# A Three-Helix Minibinder on the N-Terminal Domain of a PadR Regulator

The target was the N-terminal domain of a PadR-type transcription regulator.

Target sequence: MSENYKKEIVQRITKNLLDIQLLNLIQAQPSIWGYRIKKKVEADFNIKLRHGALYPMLNSLEQRGFIAGKKQKESGRARKGYIVTKEGKKYLQSYNAILREQLKTSENQ

Starting binder sequence: DNNDANILVSYFRNLAKTFTAKELRKLYLIFKKIIGGLAKDSGDPQYAKDHEDAFDKILKIVEDKEAKAAAEAAQQ

Folding the sequences together gives this model.
């Protein structure tokens, strides 16, 4: 297998899993706002996000209907917090259920 | 890169909340292959070991939890 394709495939897998983990993080801390999301993602997942990498991810999830932005005040400042929508919760549940089903069909069950 | 491996560990840790040890062992074999490839590219001989240790710790916690539950059920 080409070394270039192996790296590309791994990056696509981990990008998709990062979206899943972002949804899990927001579901665990409803109305968490963007700056705190970045800090918590880096701490909880032990990763480093490039400058500006988080907001395109959040925008994509919002456009897909999996999260919703809600304006809120914290320390007198207006900030955009996020919640996981009903559709986002269904997506999370389906993702894990499909994985679990695939693991059950393994010959080494 | 460290991000890729660490994302895999974080997802595995999240699944450990609801998946059985048997399911996690199957998934670990897949993730171990991915980590092995990343370790080869990194040039750091401790890279694979550190991430494999993280998976092993997570598995141990789930296995111990299942063993405790089985022991308690046997007392019922």
């Amino acid at each position: 297998m080409s070394e270039n394709y192996k790296k590309e495939i791994v990056q696509r897998i981990t990008k998709n899993l990062l979206d899943i983990q972002l949804l899990n993080l927001i579901q665990a801390q409803p109305s968490i706002w963007g700056y705190r999301i970045k800090k918590k993602v880096e701490a909880d997942f032990n990763i480093k996000l490039r400058h500006g990498a988080l907001y395109p991810m959040l925008n994509s999830l919002e456009q897909r209907g999996f999260i919703a932005g809600k304006k809120q005040k914290e320390s007198g400042r207006a900030r955009k917090g996020y919640i996981v929508t009903k559709e986002g919760k269904k997506y999370l549940q389906s993702y894990n259920a499909i994985l679990r089903e695939q693991l059950k069909t393994s010959e080494n069950q | 890169d460290n991000n890729d491996a660490n994302i895999l560990v974080s997802y595995f840790r999240n699944l450990a909340k609801t998946f059985t040890a048997k399911e996690l062992r199957k998934l670990y074999l897949i993730f171990k292959k991915i980590i092995g490839g990343l370790a080869k590219d990194s040039g750091d001989p401790q890279y694979a070991k550190d991430h494999e240790d993280a998976f092993d710790k997570i598995l141990k916690i789930v296995e111990d939890k299942e063993a405790k539950a089985a022991a308690e059920a046997a007392q019922q």

Every structure and every verdict on binding below was computed from predicted models; nothing was measured in the laboratory.

## Helices 2 and 3 of the binder

The first mutant carried leucine in place of Lys26, on helix 2 of the binder. In the starting design, the Lys26 side chain hydrogen-bonded to the backbone of the target's Leu103 and lay against that residue. In the presence of leucine at position 26, predicted binding to the target appeared essentially unaffected, and the running best stayed as it was. Leu26 kept the contact with the target's Leu103 and added one with Glu107, but the hydrogen bond was gone. A likely reading is that greasy contact with Leu103 made up for the lost polar one.

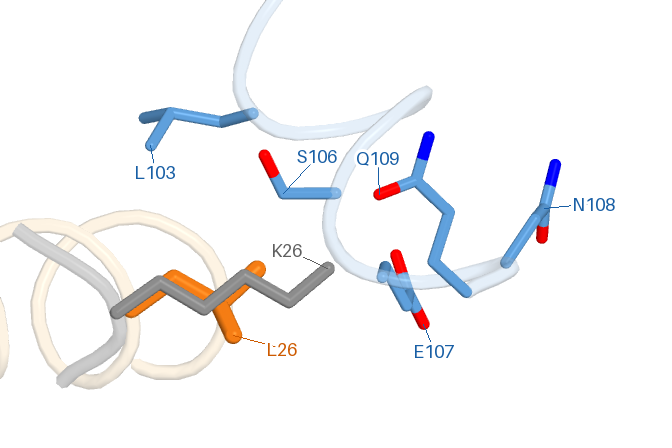
Close-up of leucine in place of Lys26 on the binder, with the old side chain in gray, the new one in orange and target residues including Leu103 and Glu107 in blue. In every panel, a dashed line is a polar contact in that particular model; the text counts only contacts that most of the models share.

The next mutant combined two substitutions: tyrosine in place of Phe31 on helix 2 and phenylalanine in place of His51 on helix 3. Neither original residue had a steady contact with the target. With the pair introduced, the computed affinity of the binder for the target fell, and neither change was kept. Tyr31 now rested against the target's Ile13, while Phe51 still reached nothing. The contacts gave no reason for the loss, and the pair could not show which substitution was responsible.

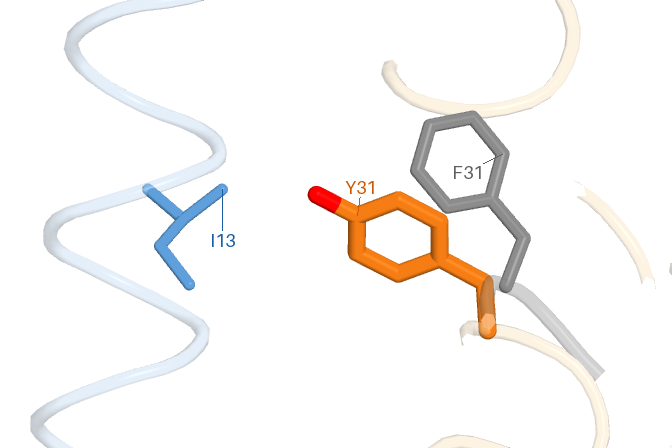
Close-up of tyrosine in place of Phe31 on the binder, with the target's Ile13.

Tyrosine was then placed at position 34 of the starting design, in place of Ile34 on helix 2. The isoleucine had sat against the target's Val10. In our computational screen, this substitution was predicted to weaken binding, so Ile34 was retained. Tyr34 still touched Val10, and the binder's Leu8 gained a contact with the target's Leu17. Since no contact was lost, the cause lay outside the contact list; the larger, partly polar side chain may simply have been a poorer neighbor for Val10 than isoleucine.

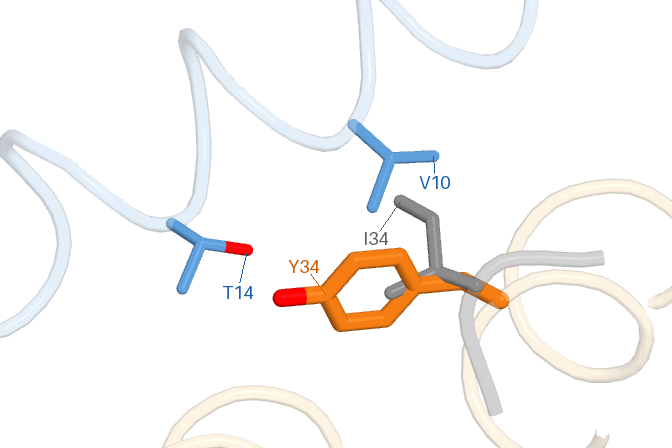
Close-up of tyrosine in place of Ile34 on the binder, with the target's Val10 and Thr14.

## Tyr11 and Asp4 on helix 1

Phenylalanine in place of Tyr11 removed a single hydroxyl group from the middle of helix 1. In the running best, still the starting design, Tyr11 lay against the target's Leu17, Ile20, Gln21, Tyr95 and Leu99 and hydrogen-bonded to Asn96. As for the phenylalanine mutant, the binder was predicted to end up binding worse, and the tyrosine stayed. Phe11 kept most of the packing but lost the hydrogen bond and the contact with Ile20, and the binder's Leu27 no longer touched Leu99. The probable reason is the missing hydroxyl, which left a polar spot on the target without its partner.

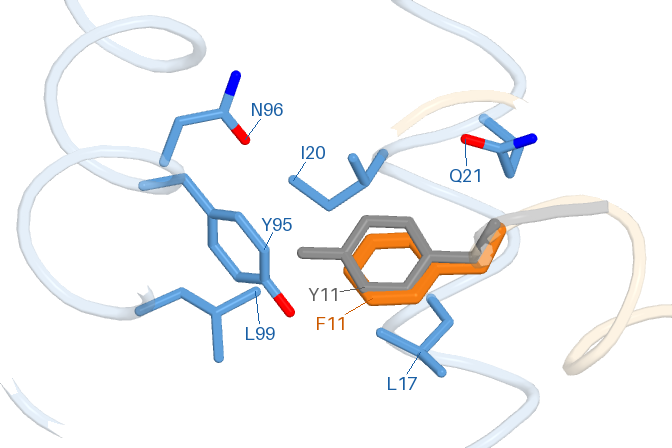
Close-up of phenylalanine in place of Tyr11 on the binder, with target residues including Leu17, Tyr95 and Asn96.

The following mutant joined that same substitution, phenylalanine in place of Tyr11, to phenylalanine in place of Asp4, near the start of helix 1. Asp4 had touched the target's Val10 and Thr14 and hydrogen-bonded to Thr14. In the presence of both substitutions, predicted binding to the target appeared diminished, and neither was carried forward. Phe4 touched Val10, Ile13 and Thr14, and Phe11 kept all five of the tyrosine's packing partners, yet both hydrogen bonds were gone. More greasy contact evidently did not offset the change. Phenylalanine at position 11 had been predicted to do harm by itself, so the share due to position 4 remained unknown.

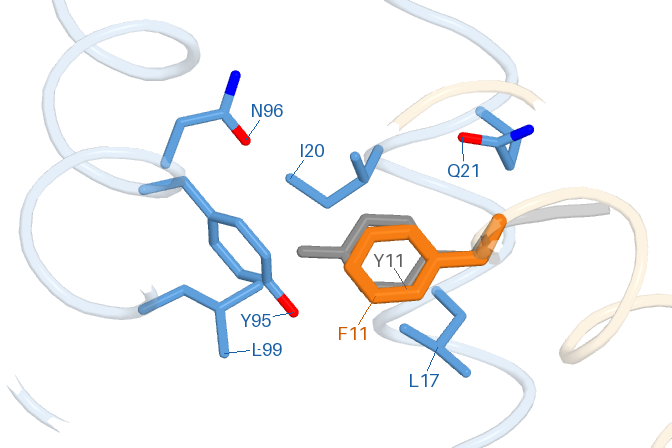
Close-up of phenylalanine in place of Tyr11 on the binder, from the mutant that also carried phenylalanine in place of Asp4, with target residues including Leu17, Tyr95 and Asn96.

## Helix 2 beside the target's Leu17 and Arg100

Tyrosine in place of Phe31 was next paired with alanine in place of Glu72, far along helix 3. Neither Phe31 nor Glu72 had a steady contact with the target. With the two introduced, the computed affinity of the binder for the target rose, and both substitutions entered the running best. Tyr31 made only a light contact with the target's Leu17, and Ala72 made none. That is too little to explain the gain, and the two effects could not be separated.

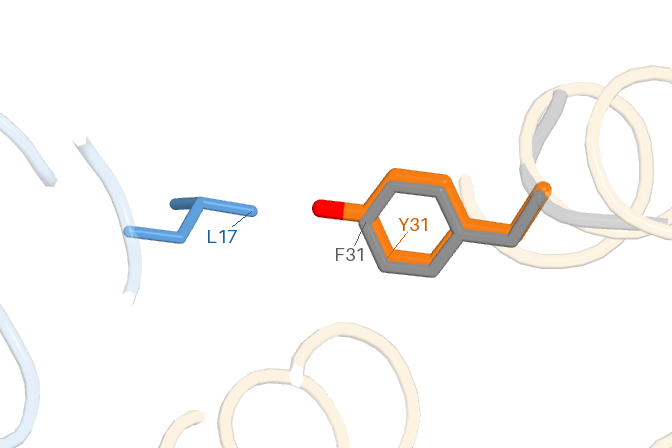
Close-up of tyrosine in place of Phe31 on the binder, with the target's Leu17.

Phenylalanine in place of His51 was then tried alone on this new background. His51, on helix 3, had no steady contact with the target. In our computational screen, the substitution was predicted to weaken binding greatly, and His51 was kept. Phe51 touched nothing on the target, while elsewhere the binder's Ile7 gained the target's Ile47 and Glu23 gained Leu103. Contacts therefore did not account for the large drop. Exposing a greasy ring in place of a more polar one might have been unfavorable, but that is a guess.

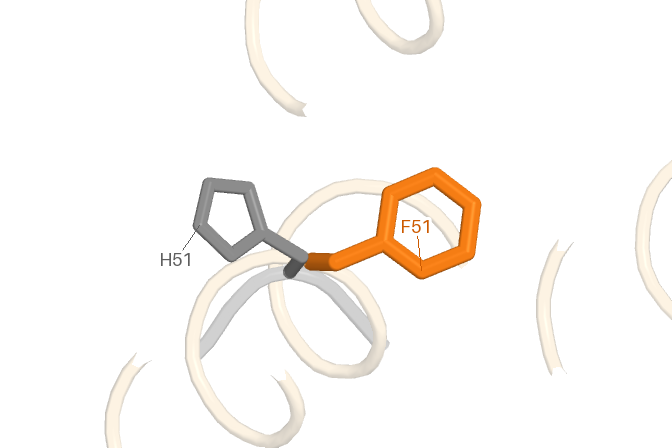
Close-up of phenylalanine in place of His51 on the binder, with no target residue near enough to be drawn.

The next mutant had leucine in place of Glu23, near the start of helix 2. Glu23 had formed a salt bridge with the target's Arg100 and lay against it. As for this mutant, the binder was predicted to end up binding better, and Leu23 joined the running best. The salt bridge was gone, but Leu23 rested on the target's Leu103 and Lys104. Away from the site, the binder's Ile35 gained Val10 and Ile13, while Asp4 lost its hydrogen bond to Thr14. The likely reason is that a nonpolar side chain suited the neighborhood of Leu103 better than a charged one, enough to outweigh the lost ion pair.

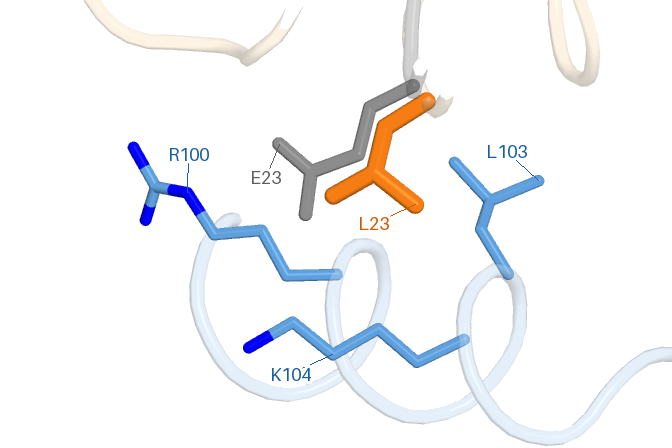
Close-up of leucine in place of Glu23 on the binder, with the target's Arg100, Leu103 and Lys104.

## Helix 1 against the target's Leu17, Tyr95 and Asn96

With Leu23 in place, phenylalanine was put in place of Tyr11 once more. In this background the tyrosine touched the target's Leu17 and hydrogen-bonded to Tyr95 rather than Asn96. In the presence of phenylalanine, predicted binding to the target appeared greatly diminished, and Tyr11 was retained. Phe11 touched Leu17 and Tyr95 but could not replace the hydrogen bond. The whole binder also shifted on the target, and its Lys26 lost both its contacts with Leu103. The missing hydroxyl is again the simplest explanation, though the shift may have added to the damage.

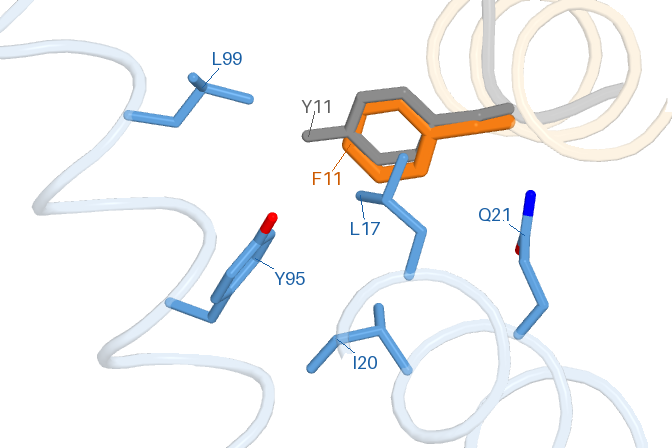
Close-up of phenylalanine in place of Tyr11 on the binder, with target residues including Leu17, Gln21 and Tyr95.

A double mutant followed, with threonine in place of Ile7 and asparagine in place of Tyr11, one above the other on helix 1. Ile7 had lain against the target's Thr14, Leu17, Leu18 and Ile47; Tyr11 had the contacts just described. With both introduced, the computed affinity of the binder for the target fell steeply, and neither was kept. The prediction no longer settled on a reliable placement, so no new contacts could be read. Both substitutions removed nonpolar bulk facing Leu17, which may explain the loss. Position 11 had already proved sensitive, so the part played by threonine could not be isolated.

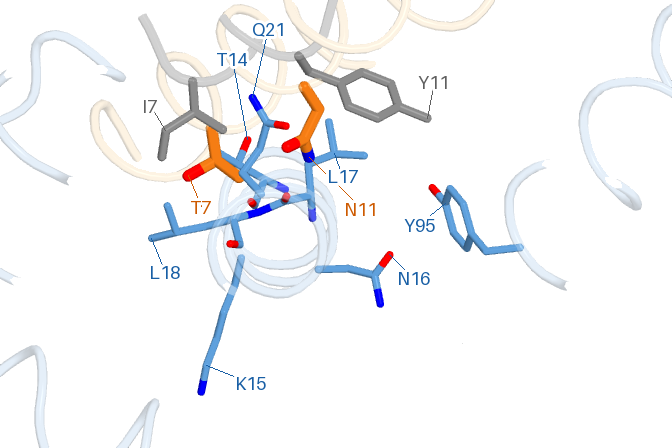
Close-up of threonine in place of Ile7 and asparagine in place of Tyr11 on the binder, laid onto the earlier design's pose, with target residues including Thr14, Leu17 and Tyr95.

Lysine in place of Leu15 altered a position one turn further along helix 1. Leu15 had made only a glancing contact with the target's Asn96. In our computational screen, this substitution was predicted to strengthen binding, and Lys15 entered the running best. The lysine hydrogen-bonded to Asn96, the binder's Tyr11 gained packing against Tyr95, and its Asn14 gained a hydrogen bond to Asn24. A polar side chain probably suited polar Asn96 better than leucine did.

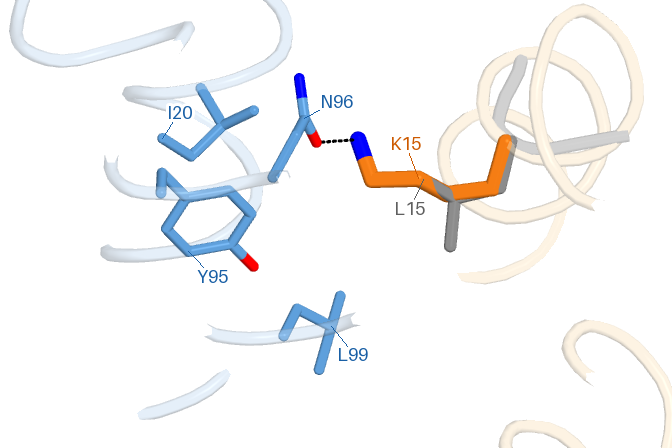
Close-up of lysine in place of Leu15 on the binder, with the target's Ile20, Tyr95, Asn96 and Leu99.

## His51, and Asn6 at the target's Asn46 loop

Phenylalanine in place of His51 was also tested on this background, where the histidine just grazed the target's Val10. As for this mutant, the binder was predicted to end up binding about as well as before, and His51 stayed. Phe51 made a fuller contact with Val10, Asp4 regained its hydrogen bond to Thr14, and Ile7 lost Ile47. These gains and losses may have roughly cancelled. The same substitution had been predicted to be very harmful before Leu23 and Lys15 were present, so its effect seemed to depend on the rest of the binder.

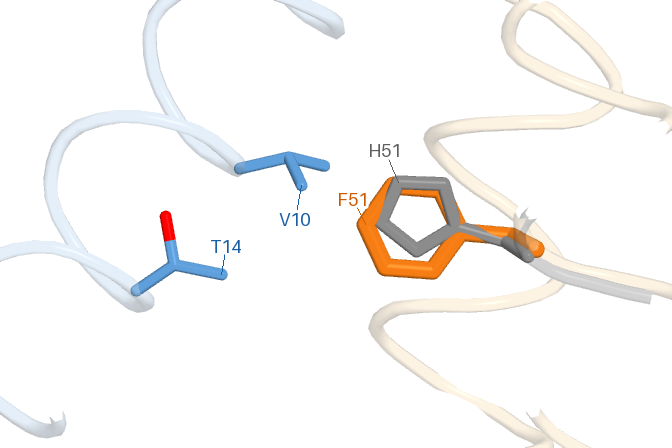
Close-up of phenylalanine in place of His51 on the binder, with the target's Val10 and Thr14.

Glycine in place of Asn6 removed a whole side chain from helix 1. That side chain had hydrogen-bonded to the backbone of the target's Asn46, in a loop, and lain against the same residue. In the presence of glycine, predicted binding to the target appeared diminished, and Asn6 was kept. Gly6 only brushed Phe45 and Ile47, and the binder's Ile7 lost its contact with Ile47. The likely cause is the lost hydrogen bond, since glycine has no side chain to make one; glycine also tends to loosen helices.

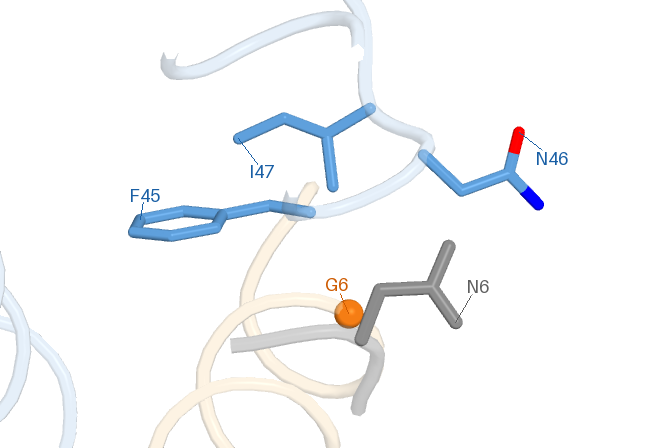
Close-up of glycine in place of Asn6 on the binder, with the target's Phe45, Asn46 and Ile47.

## The Phe19 loop and Asp56 behind it

Phe19 sits in the loop between helices 1 and 2, where it lay against the target's Leu99, Arg100 and Leu103. The next mutant had leucine in its place. With leucine introduced, the computed affinity of the binder for the target fell, and Phe19 remained. Leu19 touched only Arg100, and the binder's Thr18 lost a hydrogen bond to the same residue. The smaller side chain, lacking a ring, probably covered too little of this patch.

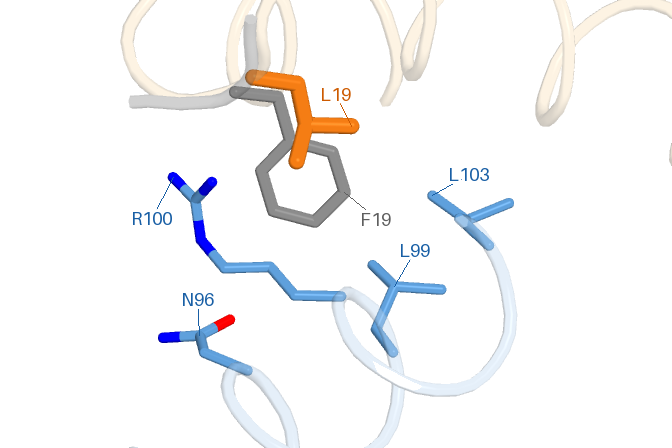
Close-up of leucine in place of Phe19 on the binder, with the target's Asn96, Leu99, Arg100 and Leu103.

Glutamate in place of Asp56, on helix 3, lengthened an acidic side chain that had no steady contact with the target. In our computational screen, this substitution was predicted to weaken binding greatly, and Asp56 was retained. Glu56 touched nothing either, but the binder shifted, and contacts were lost from its Ser10, Asn14 and Leu23. The contacts showed the damage without showing how so small and remote a change caused it.

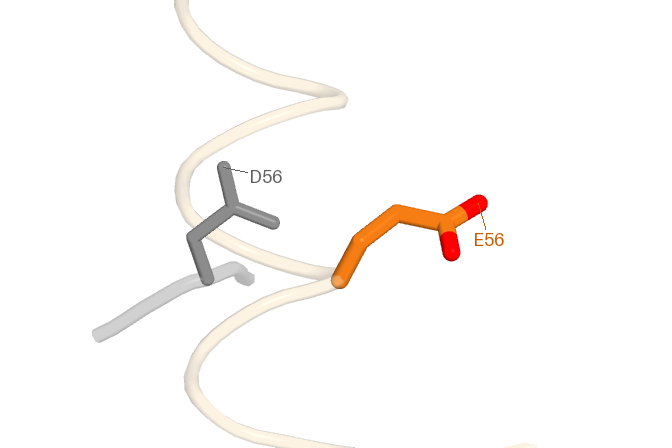
Close-up of glutamate in place of Asp56 on the binder, with no target residue near enough to be drawn.

Tryptophan in place of Phe19 enlarged the ring in the loop. The phenylalanine's partners were still the target's Leu99, Arg100 and Leu103. As for this mutant, the binder was predicted to end up binding about as well as before, and the running best did not change. Trp19 held all three partners, while Thr18 lost a hydrogen bond to Arg100 and Asp4 lost its contact with Gln11. A second large aromatic side chain evidently fitted the patch, but its extra size brought no predicted benefit.

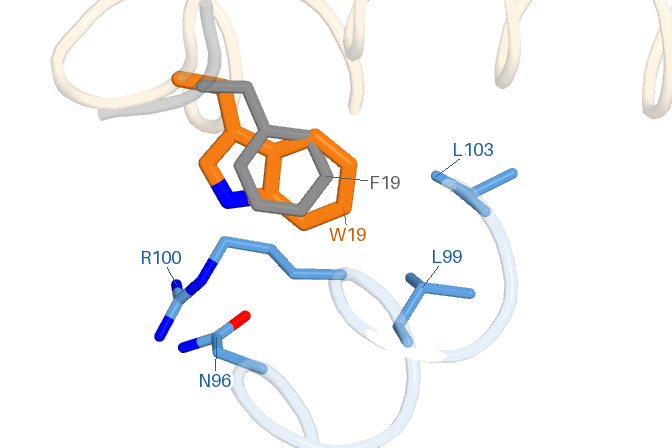
Close-up of tryptophan in place of Phe19 on the binder, with the target's Asn96, Leu99, Arg100 and Leu103.

## The whole interface

The overall best was the mutant completed by lysine at position 15. It differed from the starting design by Lys15, Leu23, Tyr31 and Ala72, and was predicted to bind far better.

Final binder sequence: DNNDANILVSYFRNKAKTFTAKLLRKLYLIYKKIIGGLAKDSGDPQYAKDHEDAFDKILKIVEDKEAKAAAAAAQQ

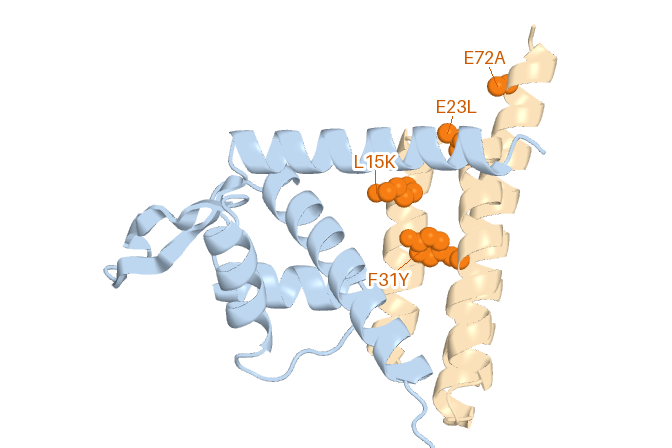
The whole final complex, with the target in pale blue, the binder in pale orange and the side chains that differ from the starting design as orange spheres.

## What this target wants from a binder

The predictions favored a tyrosine at position 11 above all. It combines a ring against the target's Leu17 and Tyr95 with a hydroxyl able to hydrogen-bond there. Phenylalanine lost ground every time it was tried, and asparagine fared badly alongside threonine at position 7.

At position 19 they favored a large aromatic side chain over Leu99, Arg100 and Leu103: phenylalanine and tryptophan ranked alike, and leucine fell behind. Near Leu103, leucine at position 23 outranked a glutamate that had its own salt bridge, while position 26 accepted lysine or leucine.

Polar side chains earned their place where they met polar partners. Asparagine at position 6 suited the backbone of Asn46, and lysine at position 15 suited Asn96. Glycine at position 6 is best avoided, as is tyrosine at position 34, beside Val10.

Other lessons are less certain. Tyr31 came with a gain beside Ala72 but a loss beside Phe51, so its own value is unknown. Phenylalanine at position 51 ranged from very harmful to neutral and never helped. Asp56 is best left alone, although it touches nothing on the target. The contacts of Asn3, Leu27, Asp41 and Asp44 look useful in the final model, but none of these residues was varied.